# Side chain by side chain: a minibinder against YqfC

The binder covers a patch of beta strands and neighbouring loops on YqfC, a sporulation protein from Bacillales. This surface mixes hydrophobic and polar side chains with backbone groups open to hydrogen bonding.

Target sequence: MSRMSRKLRKWASETLELPQDILFDLPRLTLIGSRQLYVENHRGVVDFTPDQLVLALAQGRLRVSGHDLIITSILPDQVSVEGHITDIQLEGTEEGS

Starting minibinder, 84 residues: SLRVDFGDRESIRRFLDEVREYVARHSDDPDIRREQRELIREARDRLRRYEGREDFREDRELLRILNGLLLIYLKIREEVRAAQ

This is the structural model for those sequences.
Amino acid sequence: MSRMSRKLRKWASETLELPQDILFDLPRLTLIGSRQLYVENHRGVVDFTPDQLVLALAQGRLRVSGHDLIITSILPDQVSVEGHITDIQLEGTEEGS
Amino acid sequence: SLRVDFGDRESIRRFLDEVREYVARHSDDPDIRREQRELIREARDRLRRYEGREDFREDRELLRILNGLLLIYLKIREEVRAAQ
């Protein structure tokens, strides 16, 4: 009885709701000076050049602008970047609609 | 999903192998193949200069090469996804 069928558990997972932490998984930005940025809980790298990093978020996008931007690590839910950061913008969030 | 730490020597080595294999599997473009081979060779040569040392982490040219390879990887991955 505690061993529900794998099929039933899969169905319940697919048709009910996402785990709550996914639905409320907000991005966390840690900026150290203007030189190091860590972004947690992003949804993937959309675009990256030495002057700009764009990350998908659960809502909208994060745009990091600067010079000599270099990604130093990528983890499943974290990106670390270094360089000369001049601007950080949240785009497409529902606050402005 | 991609996992890299460019401050870790073994993570760099695995990343170089992974990019080589991914490009071989998913790209027939001779310019992309040539560029990734050249960048991989240069990254390995530079990393070898730091054998037994940790100051490879401060080599901005190595980091730029690794980021160039990262861009190639991401570009090909996006093309693969768009073709589906």
């Amino acid at each position: 009885m505690s061993r529900m069928s794998r099929k039933l558990r899969k169905w319940a997972s697919e048709t009910l709701e996402l785990p709550q932490d996914i639905l409320f998984d907000l991005p966390r930005l840690t900026l150290i000076g203007s030189r190091q940025l860590y972004v947690e809980n992003h949804r993937g790298v959309v675009d990256f050049t030495p002057d700009q990093l764009v990350l998908a978020l659960a809502q909208g996008r994060l745009r990091v602008s600067g010079h000599d931007l270099i990604i130093t690590s990528i983890l499943p839910d974290q990106v670390s970047v270094e360089g000369h950061i001049t601007d950080i913008q949240l785009e497409g969030t529902e606050e402005g609609s | 999903s991609l996992r890299v730490d460019f401050g870790d020597r073994e993570s760099i080595r695995r990343f170089l192998d992974e990019v080589r294999e991914y490009v071989a599997r998913h790209s027939d473009d001779p310019d992309i193949r040539r560029e990734q081979r050249e960048l991989i060779r240069e990254a390995r040569d530079r990393l070898r200069r730091y054998e037994g040392r940790e100051d490879f982490r401060e080599d901005r040219e190595l980091l730029r090469i690794l980021n160039g390879l990262l861009l190639i990887y991401l570009k090909i991955r996006e093309e693969v996804r768009a073709a589906q």

At the start, a loop near the binder's N terminus runs along the target from Thr72 to Pro76. The binder's fourth helix lies across target residues that include Phe48, Ile70, Ile71 and Ile74.

All structures and binding effects described here are computed, and none has been measured. Each variant is made from, and compared with, the best design so far, called the baseline.

## R60F

Binder Arg60, in the fourth helix, forms a salt bridge with target Glu82 and a hydrogen bond to the backbone of target Asp68. Replacing it with phenylalanine is predicted to be very damaging.

No reliable bound arrangement emerges. A phenyl ring has neither a charge nor a hydrogen bond donor, so the likely cause is the loss of a polar anchor. Arg60 stays.

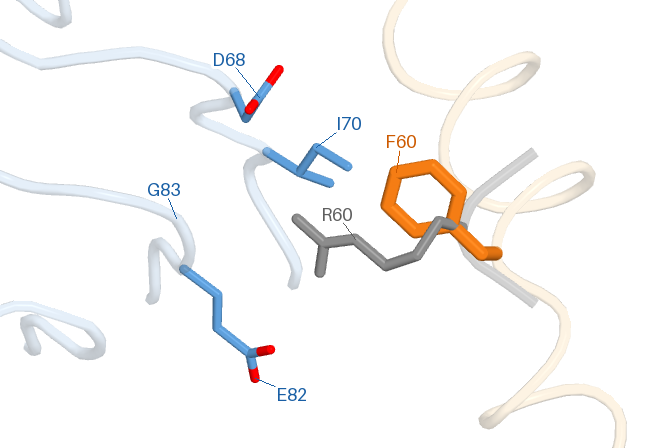
R60F near target Asp68, Ile70 and Glu82, with the old side chain gray, the new one orange and target residues blue. In every panel, a dashed line is a polar contact in that particular model; the description keeps to bonds found in a majority of the models.

## E78R

Farther along the helix, binder Glu78 has no consistent contact with the target. With arginine in its place, predicted affinity rises sharply.

Arg78 forms a salt bridge with target Asp47. Reversing the charge probably adds an attraction and may also relieve repulsion between the acids. This variant becomes the baseline.

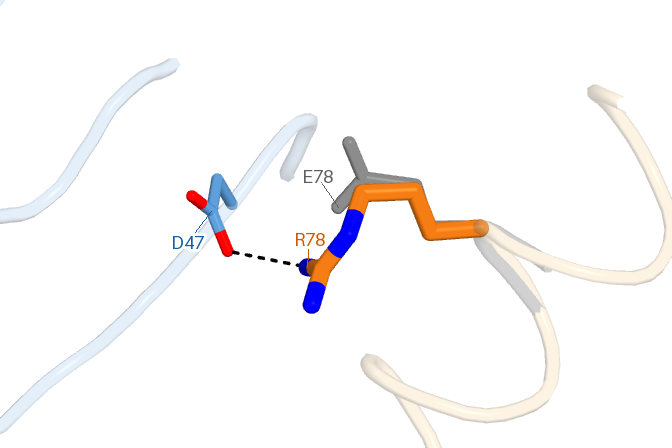
E78R beside target Asp47, with the old binder superimposed on the new pose.

## N67H/R77A

Binder Asn67 rests against target Ile70 and hydrogen bonds to the backbone of target Ile71, while binder Arg77 bonds to the backbone of target Val45. When they become histidine and alanine, computed binding goes down steeply.

The binder can no longer be placed with confidence. Alanine cannot supply arginine's hydrogen bond, and histidine may not match asparagine's geometry, but this variant cannot separate the effects. Neither replacement is kept.

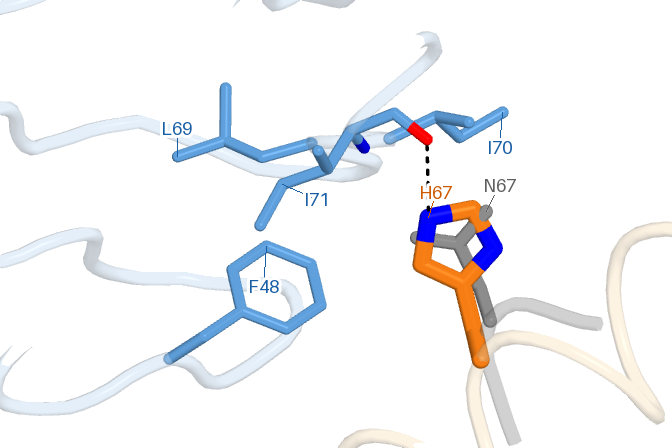
N67H among target Phe48, Leu69, Ile70 and Ile71.

## D5H

Asp5, in the binder's loop, only grazes target Thr72 and Ser73. The predicted effect of histidine here is strongly negative.

His5 grazes the same residues, so the contacts do not explain the drop. Aspartate's charge or its influence on loop shape may matter, and the baseline retains it.

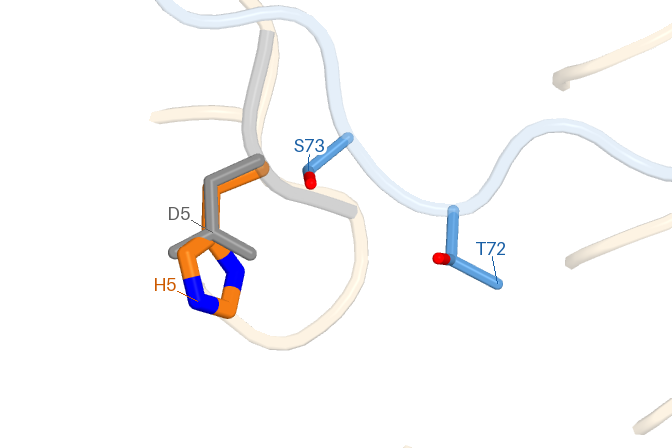
D5H next to target Thr72 and Ser73.

## L70F/L71F

Binder Leu70 nestles against target Phe48, Ile71 and Ile74, and binder Leu71 also leans on Phe48. Turning both into phenylalanine makes predicted affinity fall a long way.

Binder Phe70 keeps target Ile71 and Ile74 but trades Phe48 for Val45, while binder Phe71 only skims Phe48. Binder Val4 also loses its packing against target Ser73. The rings may together be too bulky to sit well around target Phe48, and the pair is dropped.

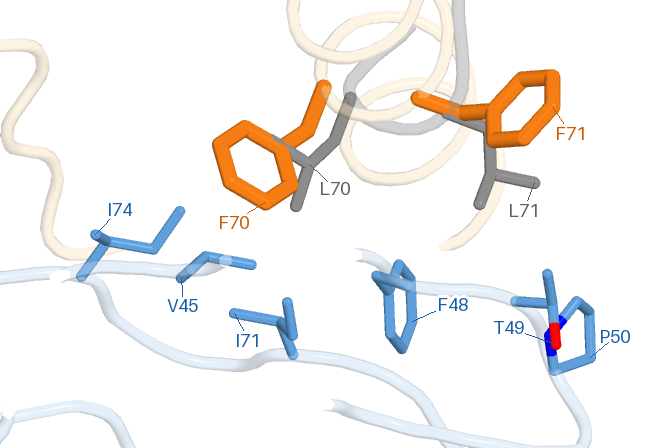
L70F/L71F with target Val45, Phe48, Ile71 and Ile74.

## R3E

Arg3, in the binder's loop, lies against target Pro76. Replacing it with glutamate is predicted to be advantageous.

Glu3 lies against the same proline, so the contacts offer no explanation, though a longer-range electrostatic effect is possible. The baseline now carries R3E/E78R.

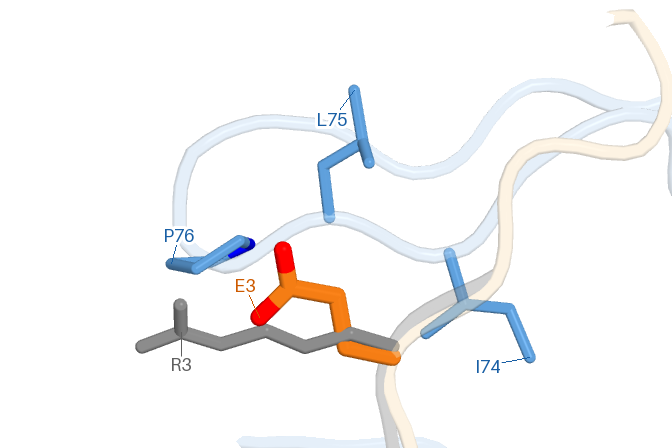
R3E alongside target Ile74, Leu75 and Pro76.

## E3I/D5H

This variant puts isoleucine at binder Glu3, which meets target Pro76, and histidine at binder Asp5, which brushes target Thr72, Ser73 and Leu75. Computed binding goes down.

Ile3 still meets the proline, while His5 loses the faint touch on Leu75. D5H alone is predicted to harm the previous baseline, making it a plausible cause, but the isoleucine's own effect is unknown. Neither is carried forward.

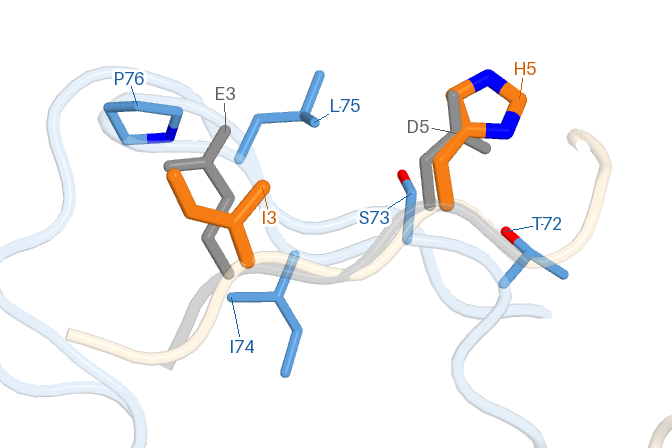
E3I/D5H along the target stretch from Thr72 to Pro76.

## E3L/V4H

Here binder Glu3, against target Pro76, becomes leucine, and binder Val4 becomes histidine. The valine sits against target Ser73 and Ile74 and shares a backbone hydrogen bond with the latter. The pair is predicted to be severely damaging.

Leu3 keeps the proline contact and His4 keeps the backbone bond, but the valine's packing is gone. That loss may be responsible, although removing the glutamate could contribute. The baseline stands.

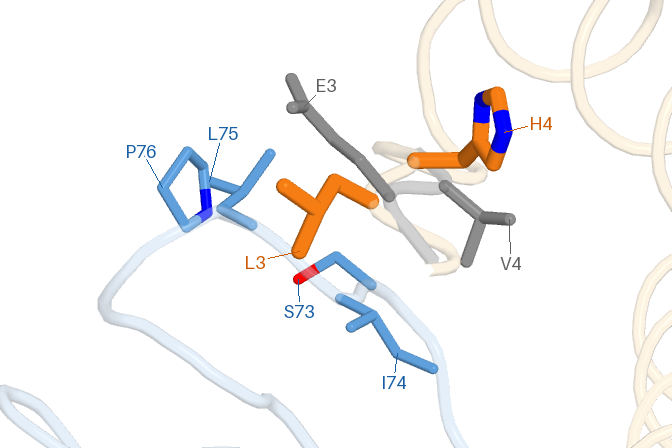
E3L/V4H facing target Ser73, Ile74, Leu75 and Pro76.

## L2M

Binder Leu2 makes only glancing contact with target Ile74. Methionine is predicted to be tolerated, with essentially no change.

Met2 touches Ile74 just as lightly, suggesting a peripheral position where either hydrophobic chain serves. Binder Val4 stops packing against target Ser73 at no evident cost. The baseline keeps leucine.

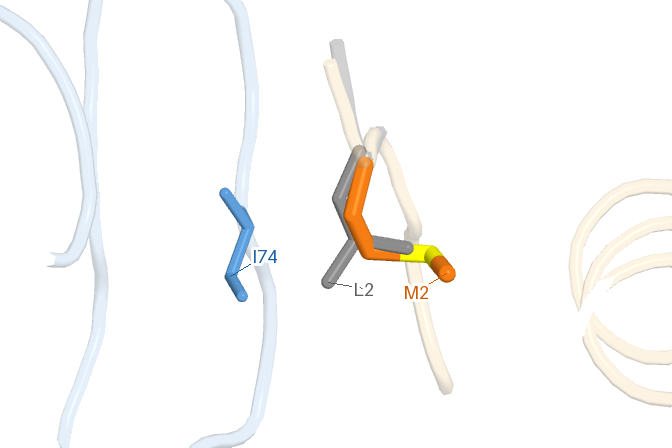
L2M near target Ile74.

## N67W

Tryptophan replaces binder Asn67, which contacts target Ile70 and hydrogen bonds to the backbone of target Ile71. Predicted affinity falls steeply.

The modelled complex has no dependable arrangement. A small amide can approach the target backbone closely, where a large indole probably cannot fit. Asn67 remains.

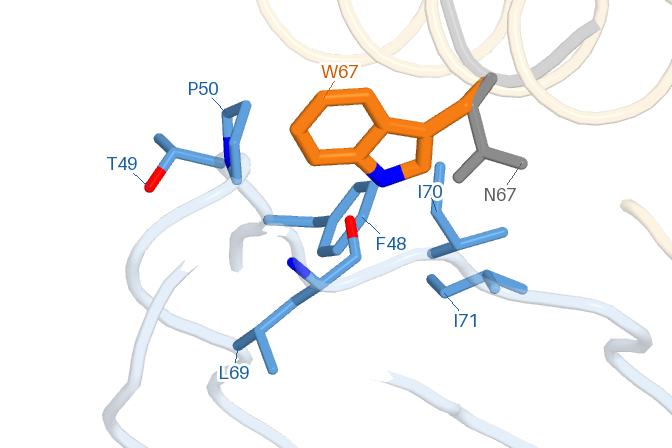
N67W near target Phe48, Ile70 and Ile71, with the variant overlaid on the earlier design's pose.

## D5H/N67Y

Binder Asp5, lightly touching target Thr72, Ser73 and Leu75, becomes histidine. Binder Asn67, the partner of target Ile70 and Ile71, becomes tyrosine. The predicted effect is large and negative.

The binder's placement is too uncertain to assign contacts. Either replacement could be responsible, though the same uncertainty accompanies histidine and tryptophan at binder position 67, hinting that rings fit poorly there. Both are set aside.

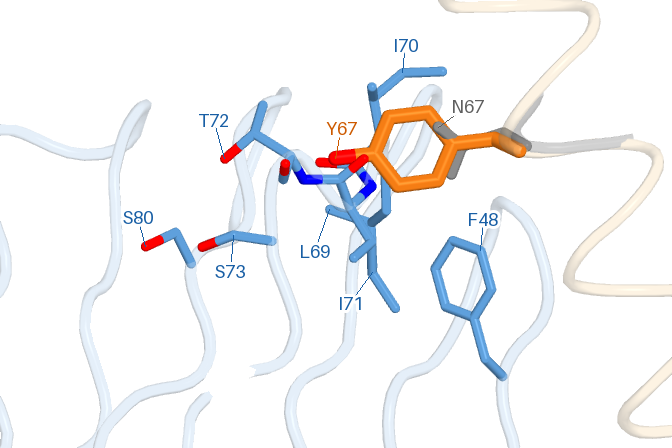
N67Y near target Phe48, Ile70 and Ile71, with the variant superimposed on the earlier design's pose.

## D5Y

Binder Asp5, at the fringe of target Thr72, Ser73 and Leu75, now becomes tyrosine. Computed binding goes down by a wide margin.

Tyr5 still skims Thr72 and Ser73, and binder Val4 loses its packing against target Ser73. That loss also occurs with L2M, so the contacts explain little. As with histidine, the trouble may lie in exchanging a small acid for a ring. Asp5 stays.

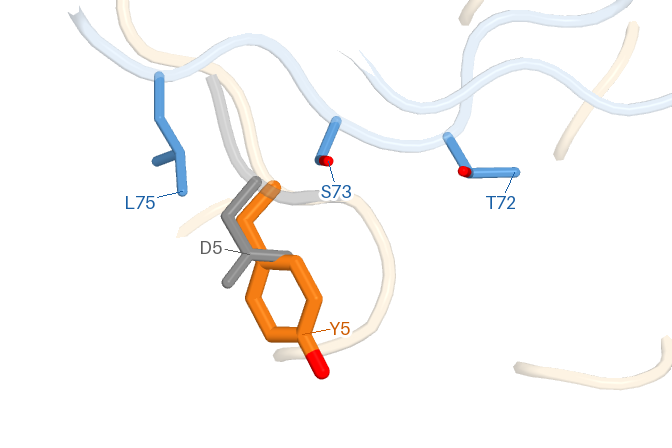
D5Y beside target Thr72, Ser73 and Leu75.

## R77Y

Binder Arg77 donates a hydrogen bond to the backbone of target Val45. With tyrosine there, predicted affinity falls.

Tyr77 finds no lasting partner on the target. Its rigid ring probably cannot follow arginine's flexible path to the backbone, and the baseline keeps Arg77.

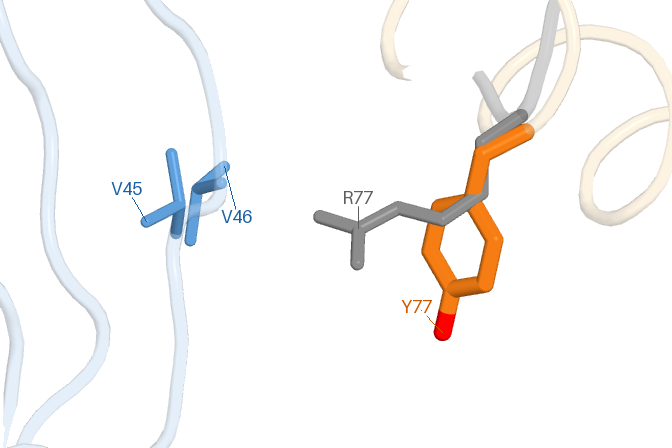
R77Y by target Val45 and Val46.

## L70V

Binder Leu70 sits among target Phe48, Ile71 and Ile74. Shortening it to valine leaves computed binding about level.

Val70 only just reaches those residues, and binder Val4 slips off target Ser73. However, binder Leu2, Asn67 and Leu74 gain packing against target Ile74, Ile71 and Phe48, respectively. The interface seems to compensate by settling around the smaller side chain. Without a clear gain, Leu70 remains.

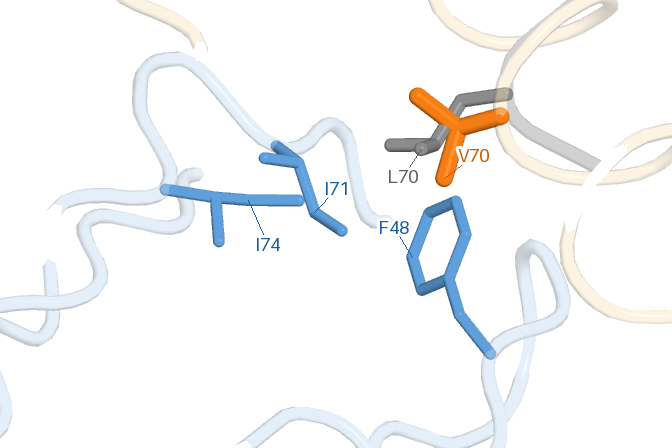
L70V facing target Phe48, Ile71 and Ile74.

## F6Y/R60N

Binder Phe6 lies against target Thr72 and shares a backbone hydrogen bond with it, while binder Arg60 pairs with target Glu82. Changing them to tyrosine and asparagine is predicted to be highly damaging.

Tyr6 contacts target Ile71 and Thr72 but lacks the backbone bond. Asn60 has no stable contact, and binder Val4 loses its packing with target Ser73. The missing hydrogen bond and salt bridge are both plausible causes, and the variant is not kept.

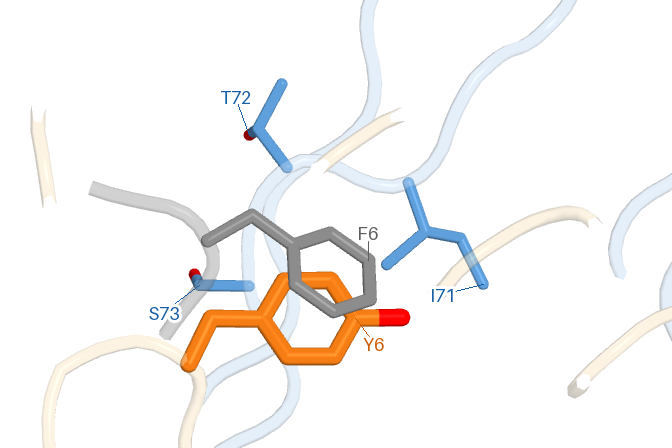
F6Y next to target Ile71, Thr72 and Ser73.

## G68S/L71I

Binder Gly68 has no persistent target contact, while binder Leu71 covers target Phe48, Thr49 and Pro50. With serine and isoleucine in their places, predicted affinity rises.

Ser68 likewise has no regular partner, binder Ile71 covers the same patch, and binder Asn67 gains packing against target Phe48. A subtle reseating of the helix may be the reason, but neither replacement can be credited alone. Both join the baseline.

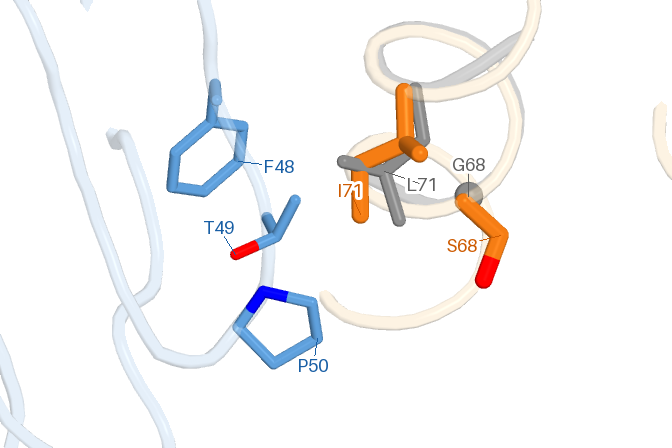
G68S/L71I near target Phe48, Thr49 and Pro50.

## R3E/G68S/L71I/E78R together

The best design overall carries these four replacements. Its predicted affinity is far above that of the starting design, and its interface is modelled with confidence.

Final sequence: SLEVDFGDRESIRRFLDEVREYVARHSDDPDIRREQRELIREARDRLRRYEGREDFREDRELLRILNSLLIIYLKIRREVRAAQ

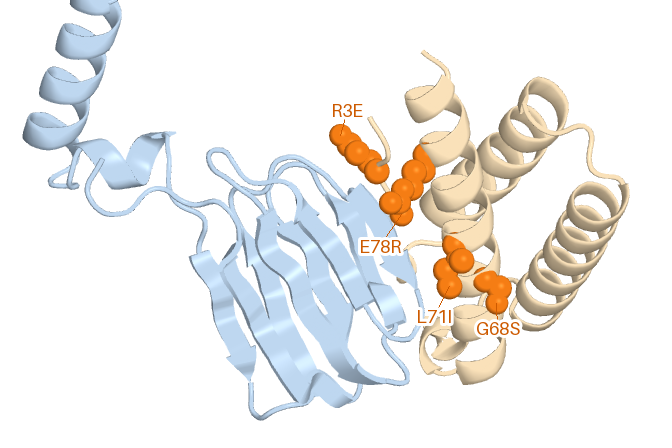
The whole final complex, with the target pale blue, the binder pale orange and the side chains of R3E/G68S/L71I/E78R as orange spheres.

## What YqfC wants from a binder

The predictions favor a binder loop that pairs with the target's strand, with backbone hydrogen bonds from binder Val4 to target Ile74 and from binder Phe6 to target Thr72. A compact hydrophobic side chain appears to suit binder position 4. Glutamate is preferred to arginine at position 3, and aspartate to histidine or tyrosine at position 5, for reasons the contacts leave open.

Along the helix, they favor aliphatic side chains at binder positions 63, 70, 71 and 74, covering the target's hydrophobic patch around Phe48. Polar anchors complete the interface: binder Asn67 and Arg77 reach the backbone of target Ile71 and Val45, while binder Arg60 and Arg78 pair with target Glu82 and Asp47.

The predictions argue against rings at binder positions 5, 60, 67 and 77, phenylalanines at 70 and 71 together, and an acid at 78 facing target Asp47.